# Substitutions in a nanobody against a YCII-related protein

The target was a YCII-related domain-containing protein from a Candidatus Bathyarchaeota archaeon.

Target sequence: MKFDEFTVSFLLARPDAPKLREAEGNRLQDAHLRYLSKLHDEGNLLAPGPVIGPRTHPLRGFCIFRVPPDEAKKLMEDDPMFKAGRHIHEHHPWMVPTGVISFPKSHLPVSTSEVSD

The site centred on the target's Val51–Thr56 loop and the strand residues Pro50 and Arg60, with helices nearby around Glu22 and Val115. The binder was a nanobody with three binding loops, CDR1 to CDR3, numbered here sequentially along the chain.

Starting binder: QVQLVESGGGLVQTGGSLRLSCAASGRTDYIYNVGWFRQAPGKEREFVSSINLEYDTTFYANSVKGRFTISRDNAKNTVYLQMNSLKAEDTAVYYCAASRLNFLPLVRPGSADYWGQGTQVTVSS

Here is the predicted structure of the unmutated complex.
């Protein structure tokens, strides 16, 4: 059996994320969405998405990258959420049996206004 | 399942004050946003104010900025709306709403996952 290899990236809330740094929260979230859309358009980010879970757990989002974990790490260090100190990341290789999943290109939202539909 | 119960509505004169409370119960750890919407007779439900429970970011409709203040008490799973300098146009049924979306502010009715039953606020001259 053959496997395809991707990078799975977890976007985790920092336990000590500063509350005083939220003054521009909506603009930060919009910038985050634009950055993910850019990475997707480039073919680097295959699938992003929020994870709906309890606030008592740090998991907030999940991304699948075409590039290896070290490359994904470099790309995500430019994420506005990471730079603002709200997120930390974990990047791991993820092996999937060939043919089980595909990642067509699509339009990703570039603002919270676009998502609210 | 989350349940939201509003209280604190009533009749008040123009220029007066009221404080609304929204008590949440159930799986409240899945709730990232809590807010208030209002609906006057013959009108659509409109945004009033909301708060993000992770970062304490607050949002206000322009019509209420400077008069209303949203706050929370985590120990009681309760969100408050302090309404000052009330006007006749503030008369409405006020609804508490909650959202599970950690990435989207609760500023539109369509973003809400849960709703309370509503509490009447009447401002008389």
């Amino acid at each position: 059996m053959k496997f395809d290899e991707f990078t799975v990236s977890f976007l985790l809330a920092r336990p000590d994320a500063p509350k005083l740094r939220e003054a521009e929260g909506n603009r930060l979230q919009d910038a985050h969405l634009r950055y993910l859309s850019k990475l997707h358009d480039e073919g680097n980010l295959l699938a992003p998405g929020p994870v709906i879970g309890p606030r008592t757990h740090p998991l907030r989002g999940f991304c699948i990258f075409r590039v290896p974990p070290d490359e994904a790490k470099k790309l995500m260090e430019d994420d506005p959420m990471f730079k603002a100190g709200r997120h930390i990341h974990e990047h791991h290789p993820w092996m999937v049996p060939t043919g089980v999943i595909s990642f067509p290109k699509s339009h990703l939202p570039v603002s919270t206004s676009e998502v609210s539909d | 399942q989350v349940q939201l119960v509003e209280s604190g509505g009533g009749l008040v004169q123009t220029g007066g004050s009221l404080r609304l409370s929204c008590a949440a119960s159930g799986r409240t750890d899945y709730i990232y946003n809590v807010g208030w919407f209002r609906q006057a007779p013959g009108k659509e439900r409109e945004f009033v104010s909301s708060i993000n429970l992770e970062y304490d970011t607050t949002f206000y409709a322009n019509s209420v900025k400077g008069r209303f203040t949203i706050s929370r008490d985590n120990a009681k799973n309760t969100v408050y709306l302090q309404m000052n300098s009330l006007k006749a146009e503030d008369t409405a049924v006020y609804y508490c709403a909650a959202s599970r979306l950690n990435f989207l502010p609760l500023v539109r009715p369509g973003s809400a996952d849960y709703w309370g039953q509503g509490t009447q606020v009447t401002v008389s001259s």

All structures and binding effects below were computed, not measured. Each variant was built on and compared with the best design so far, called the template.

1. Asn102→Val and Phe103→Gly changed CDR3, where Asn102 hydrogen-bonded to the backbone of the target's Val51 and Arg60, and Phe103 lay against its Pro50 and Val115. Predicted binding after these substitutions was reduced. Valine kept only packing against the target's Arg60, and glycine made just glancing contacts. Losing both a polar anchor and an aromatic ring probably explained the drop.

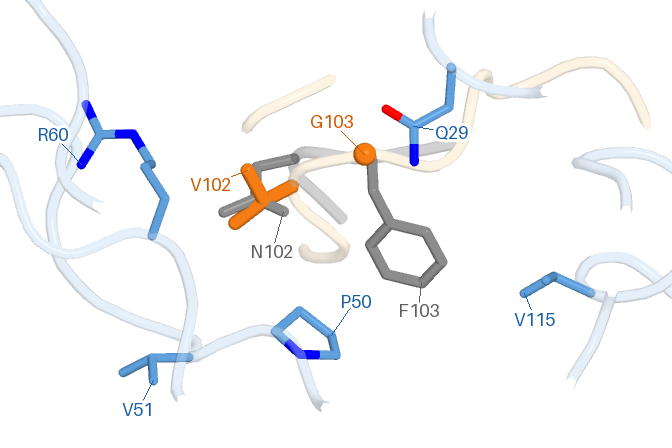
Phe103→Gly and Asn102→Val near the target's Pro50, Val51, Arg60 and Val115, with old side chains gray, new ones orange and target residues blue. In every panel, a dashed line is a polar contact in that particular model; only those that persist from model to model count as bonds in the text.

2. Tyr30→Phe altered a CDR1 ring resting on the target's Gly53 and Pro54, while Asn102→His replaced the CDR3 hydrogen bonder. With both, the binder was predicted to hold the target far more firmly, and this became the template. Both new residues kept the old contacts, and the binder's Tyr32 gained backbone hydrogen bonds to the target's Pro54 and Arg55. CDR1 may have seated better, though neither substitution could be credited alone.

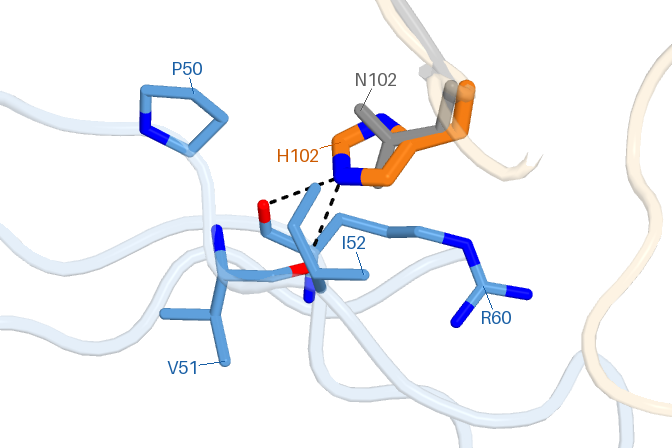
Asn102→His beside the target's Pro50, Val51, Ile52 and Arg60.

3. Tyr55→Leu in CDR2 removed a ring touching the target's Ala17 and Arg86, and Phe103→Ile removed one touching its Pro50, Ile52 and Val115. The pair was computed to be affinity-reducing. Leucine reached only Arg86, isoleucine traded Ile52 and Val115 for the target's Gln29, and the binder's His102 lost its bond to Val51. The smaller side chains seemed unable to span the same surfaces.

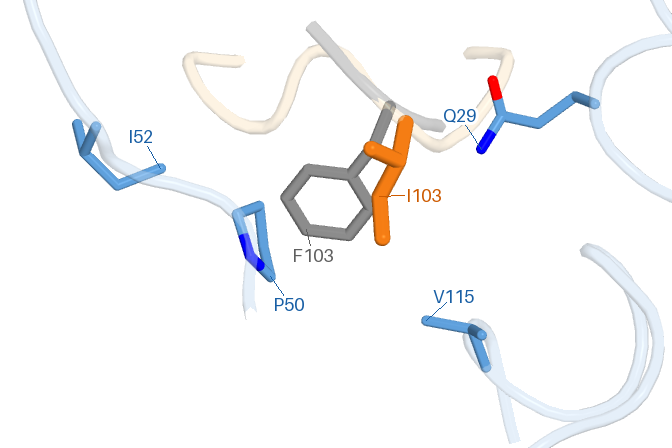
Phe103→Ile among the target's Gln29, Pro50, Ile52 and Val115.

4. Tyr32→Trp, Thr57→Trp, Pro109→Val and Ser111→His spanned all three loops. Tyr32 had bonded to the target's Gly53–Arg55 stretch and Arg60, Thr57 touched its Glu22, Ser111 grazed its Ser116, and Pro109 had no steady partner. Taking on all four brought a predicted improvement and a new template. Trp32 made fewer hydrogen bonds but covered the target's Pro54, Arg55 and Arg60. Trp57 spread over its Leu20, Arg21, Glu22 and Gly25, bonding to the Leu20 backbone. His111 bonded to the Ser116 backbone, while Val109 stayed uninvolved. The broader coverage plausibly outweighed losses that included the salt bridge from the binder's Glu54 to the target's Arg60.

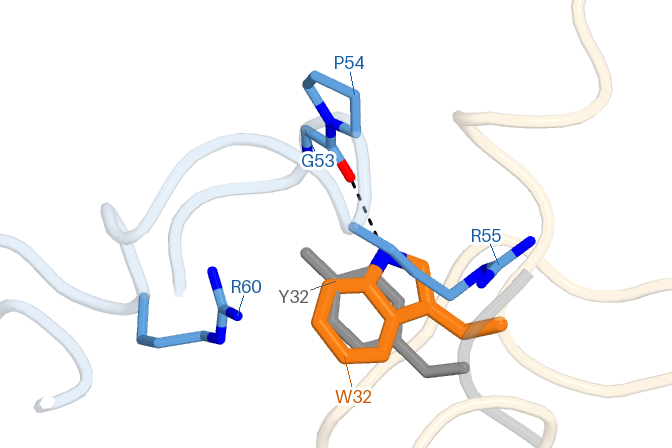
Tyr32→Trp with the target's Gly53, Pro54, Arg55 and Arg60.

5. Thr28→Leu, Phe30→Tyr, Leu53→Asp and Leu104→Asn came together. Thr28 had grazed the target's Arg55, Leu53 leaned on it, Phe30 covered Gly53 and Pro54, and Leu104 met Val115 and Ser116. For this variant, modelled binding deteriorated sharply. Leu28 gained a backbone bond to Arg55, Asp53 a salt bridge to it, and Tyr30 a contact with Ile52, but Asn104 had no steady partner. The new polar links apparently could not repay lost hydrophobic packing.

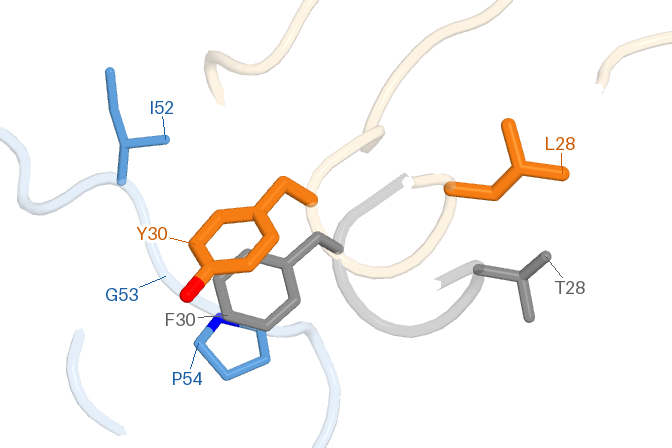
Phe30→Tyr and Thr28→Leu, with the target's Ile52, Gly53 and Pro54.

6. Asp29→Ile changed a CDR1 residue touching the target's Pro54 and pairing with its Arg55 backbone, while Phe103→His changed the ring against Pro50 and Val115. Predicted binding afterwards was much reduced. Ile29 kept its contacts, but His103 let go of Val115, and the binder's Leu104, Arg108 and His111 lost links to the target's Ser116 and Asp117. A more polar ring may have unsettled CDR3.

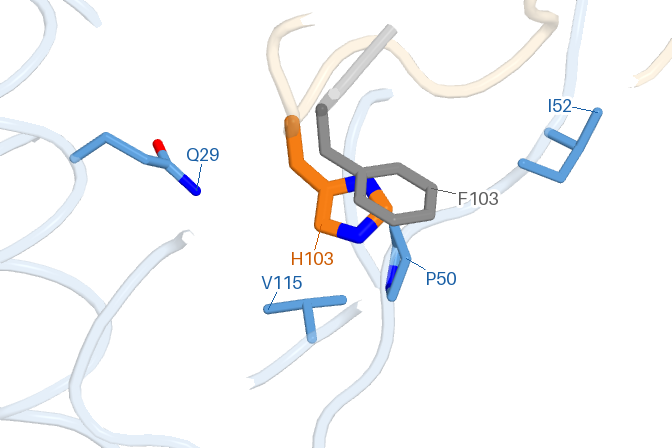
Phe103→His among the target's Gln29, Pro50, Ile52 and Val115.

7. Phe30→Pro, Leu53→Val, Glu54→Ser and Arg100→His replaced residues that met, respectively, the target's Gly53 and Pro54, Arg55, Lys19 and Ile52. With these, the binder was expected to hold the target far less firmly. No reliable pose emerged, so contacts offered no explanation, though proline could have distorted CDR1.

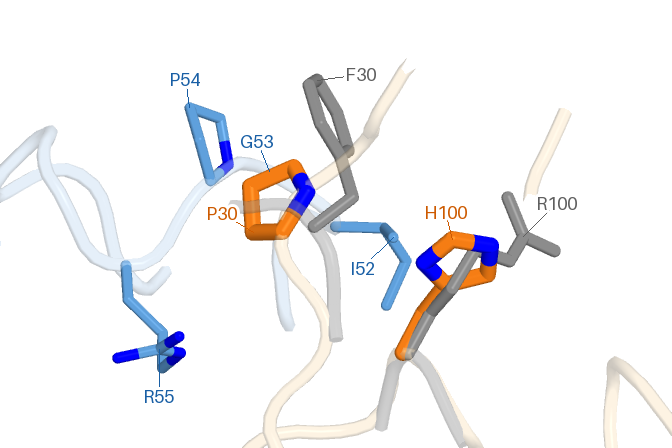
Phe30→Pro and Arg100→His laid onto the template's pose, near the target's Ile52, Gly53, Pro54 and Arg55.

8. Glu54→Arg and Trp57→Phe in CDR2 accompanied Leu101→Met and Phe103→Met in CDR3. The old residues had met, in order, the target's Lys19, its Leu20–Gly25 patch, Ile52 (faintly), and Pro50 with Val115. The set was computed to be strongly affinity-reducing. Arg54 sat near the target's Arg60, probably repelling it, and Phe57, lacking tryptophan's ring NH, lost the Leu20 bond. Both methionines touched Pro50, but neither reached Val115.

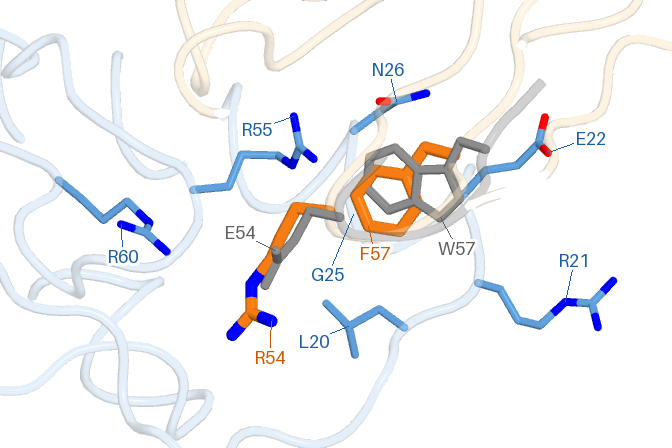
Trp57→Phe and Glu54→Arg, with the target's Leu20, Arg21, Glu22, Gly25, Arg55 and Arg60.

9. Phe30→Asn and Trp32→Leu removed the CDR1 rings covering the target's Gly53–Arg55 stretch and Arg60. The predicted result was a large loss of binding. The complex could not be modelled with confidence, which suggested, without showing how, that at least one ring helped seat the binder.

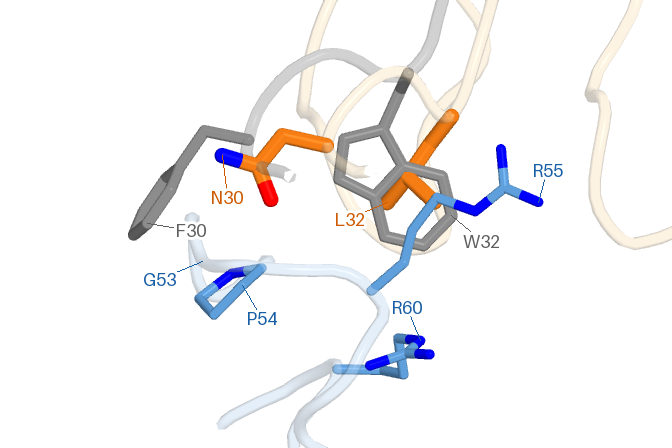
Trp32→Leu and Phe30→Asn, with the target's Gly53, Pro54, Arg55 and Arg60.

10. Asp29→Glu lengthened the residue beside the target's Pro54 and Arg55, and Arg108→Lys swapped a CDR3 residue bonded to its Ser116 backbone and salt-bridged to Asp117. For this variant, modelled binding improved, and it became the template. Both substitutions preserved charge and partners, so the contacts did not explain the gain.

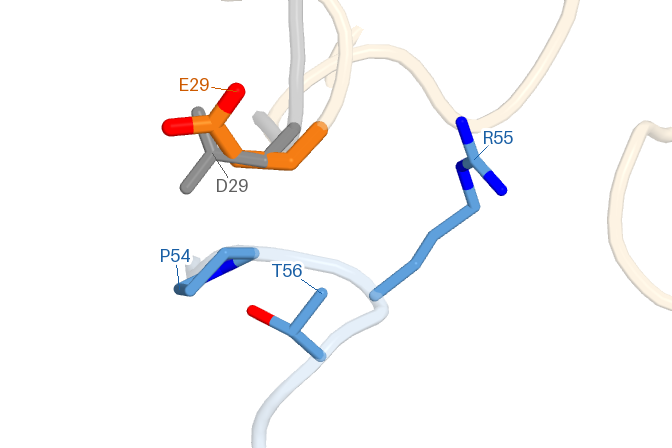
Asp29→Glu beside the target's Pro54, Arg55 and Thr56.

11. Thr28→Ile changed a residue skimming the target's Arg55, and Leu104→Ala shortened one resting on its Val115 and Ser116. Predicted binding after the pair was reduced. Ile28 remained peripheral, while Ala104 only brushed Ser116. As with asparagine there, lost packing on the helix was the likely cost.

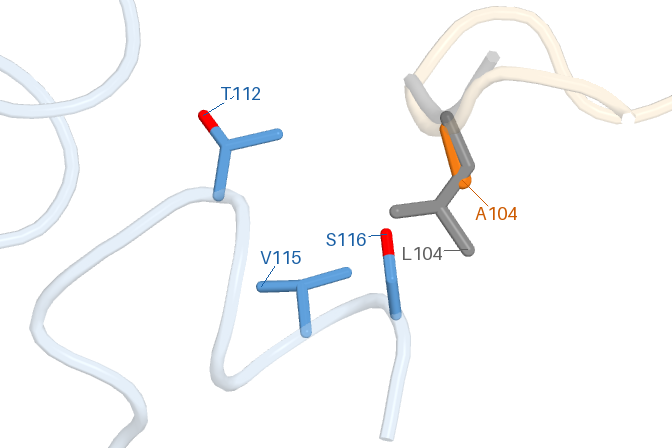
Leu104→Ala near the target's Thr112, Val115 and Ser116.

12. Ile31→Leu and Leu53→Phe changed residues meeting the target's Arg55, while Thr58→Asp and Phe59→Val changed ones by its Glu22. With all four, the binder was predicted to hold the target much less firmly. Leu31, Phe53 and Val59 kept their partners, Asp58 had none, and the binder's Trp32, Tyr55 and Trp57 each lost a contact. The loops may have shifted, but no single cause stood out.

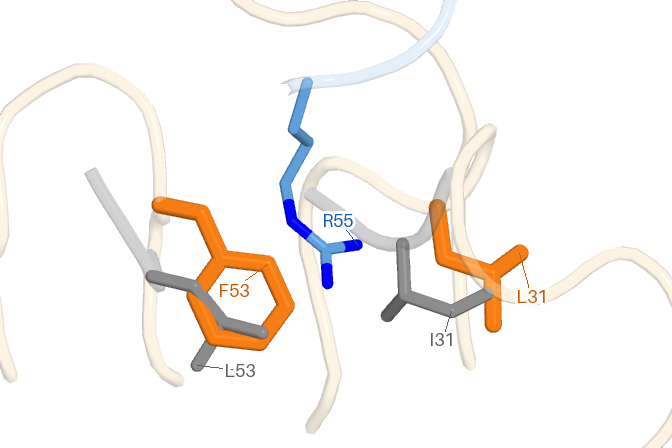
Ile31→Leu and Leu53→Phe around the target's Arg55.

13. Thr28→Arg altered the residue skimming the target's Arg55, and Lys108→Gln neutralised the partner of its Ser116 and Asp117. These were computed to be affinity-reducing. Arg28 stayed marginal, while Gln108 lost both the hydrogen bond and the salt bridge, suggesting that positive charge helped there.

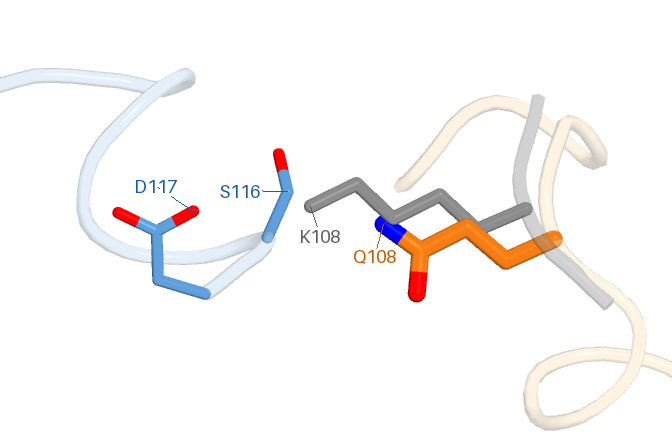
Lys108→Gln beside the target's Ser116 and Asp117.

14. Tyr55→Ser removed a ring that packed against and hydrogen-bonded to the target's Arg86, and Trp57→Thr removed the one over its Leu20–Gly25 patch. The expected result was a large loss of binding. Ser55 merely grazed the target's Lys19, and Thr57 retained only Glu22. Both were probably too short to bridge the gap.

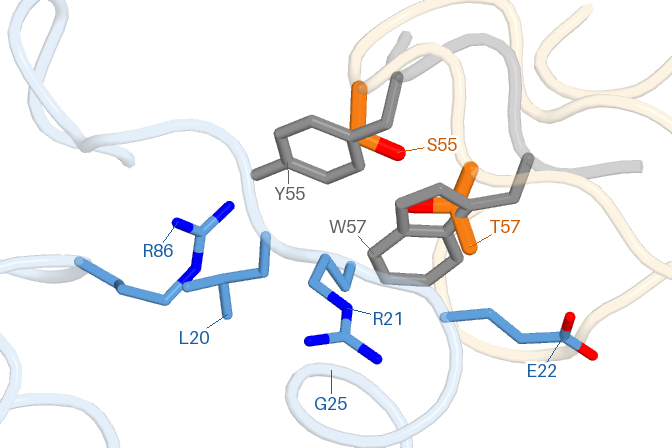
Trp57→Thr and Tyr55→Ser, with the target's Leu20, Arg21, Glu22, Gly25 and Arg86.

15. Trp57→Ile again replaced the ring over that patch, while His102→Asn restored the original residue facing the target's Val51 and Arg60. For this variant, modelled binding deteriorated greatly. Ile57 touched only Glu22, and Asn102 kept Val51 but lost Arg60. Hydrophobicity alone seemed a poor substitute for tryptophan's breadth.

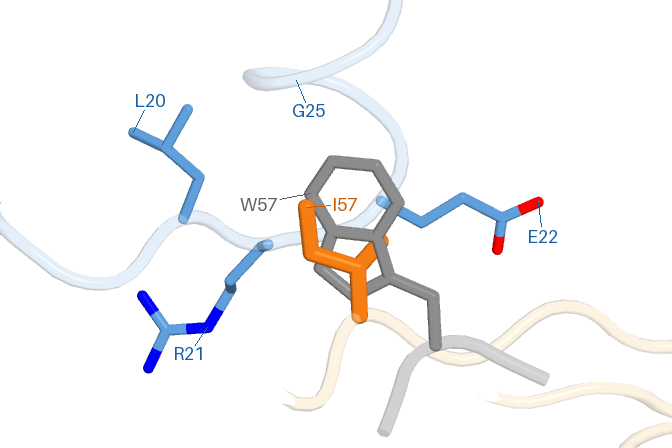
Trp57→Ile near the target's Leu20, Arg21, Glu22 and Gly25.

16. Leu53→Asn changed the residue against the target's Arg55, and Phe103→Leu the one against its Pro50, Ile52 and Val115. Predicted binding afterwards was much reduced. Asn53 still touched Arg55, but Leu103 missed Ile52, and the binder's His102 lost its bond to Val51. Phenylalanine's shape may have helped position its neighbour.

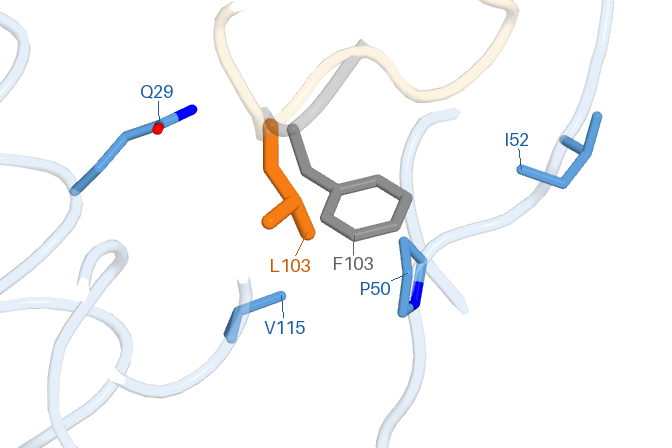
Phe103→Leu among the target's Gln29, Pro50, Ile52 and Val115.

The best design was variant 10, predicted to bind far better than the start, with a confidently modelled interface. It carried Asp29→Glu, Tyr30→Phe, Tyr32→Trp, Thr57→Trp, Asn102→His, Arg108→Lys, Pro109→Val and Ser111→His.

Final binder: QVQLVESGGGLVQTGGSLRLSCAASGRTEFIWNVGWFRQAPGKEREFVSSINLEYDWTFYANSVKGRFTISRDNAKNTVYLQMNSLKAEDTAVYYCAASRLHFLPLVKVGHADYWGQGTQVTVSS

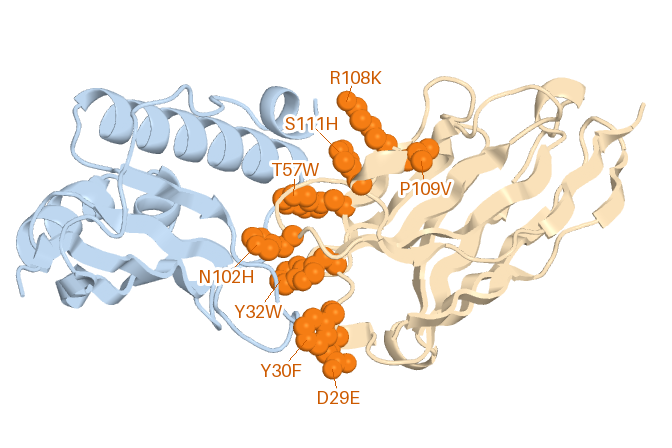
The final complex, with the target pale blue, the binder pale orange and side chains that differ from the start as orange spheres.

Because substitutions always came in groups, preferences at single positions remained inferences. The predictions favored aromatic coverage of the target's central loop by the binder's Phe30 and Trp32, with positions 29 and 31 supplying backbone hydrogen bonds and Leu53 resting on the target's Arg55. In CDR2, they favored Tyr55 against the target's Arg86 and a broad, hydrogen-bonding Trp57 over its Leu20–Gly25 patch. In CDR3, they favored His102 bonding to the target's backbone, Phe103 spanning its Pro50, Ile52 and Val115, a bulky hydrophobe at 104, a positive charge at 108 facing its Asp117, and His111 against its Ser116. They argued against shrinking the aromatic side chains, making positions 53, 103 or 104 polar, and placing a positive charge at 54 near the target's Arg60.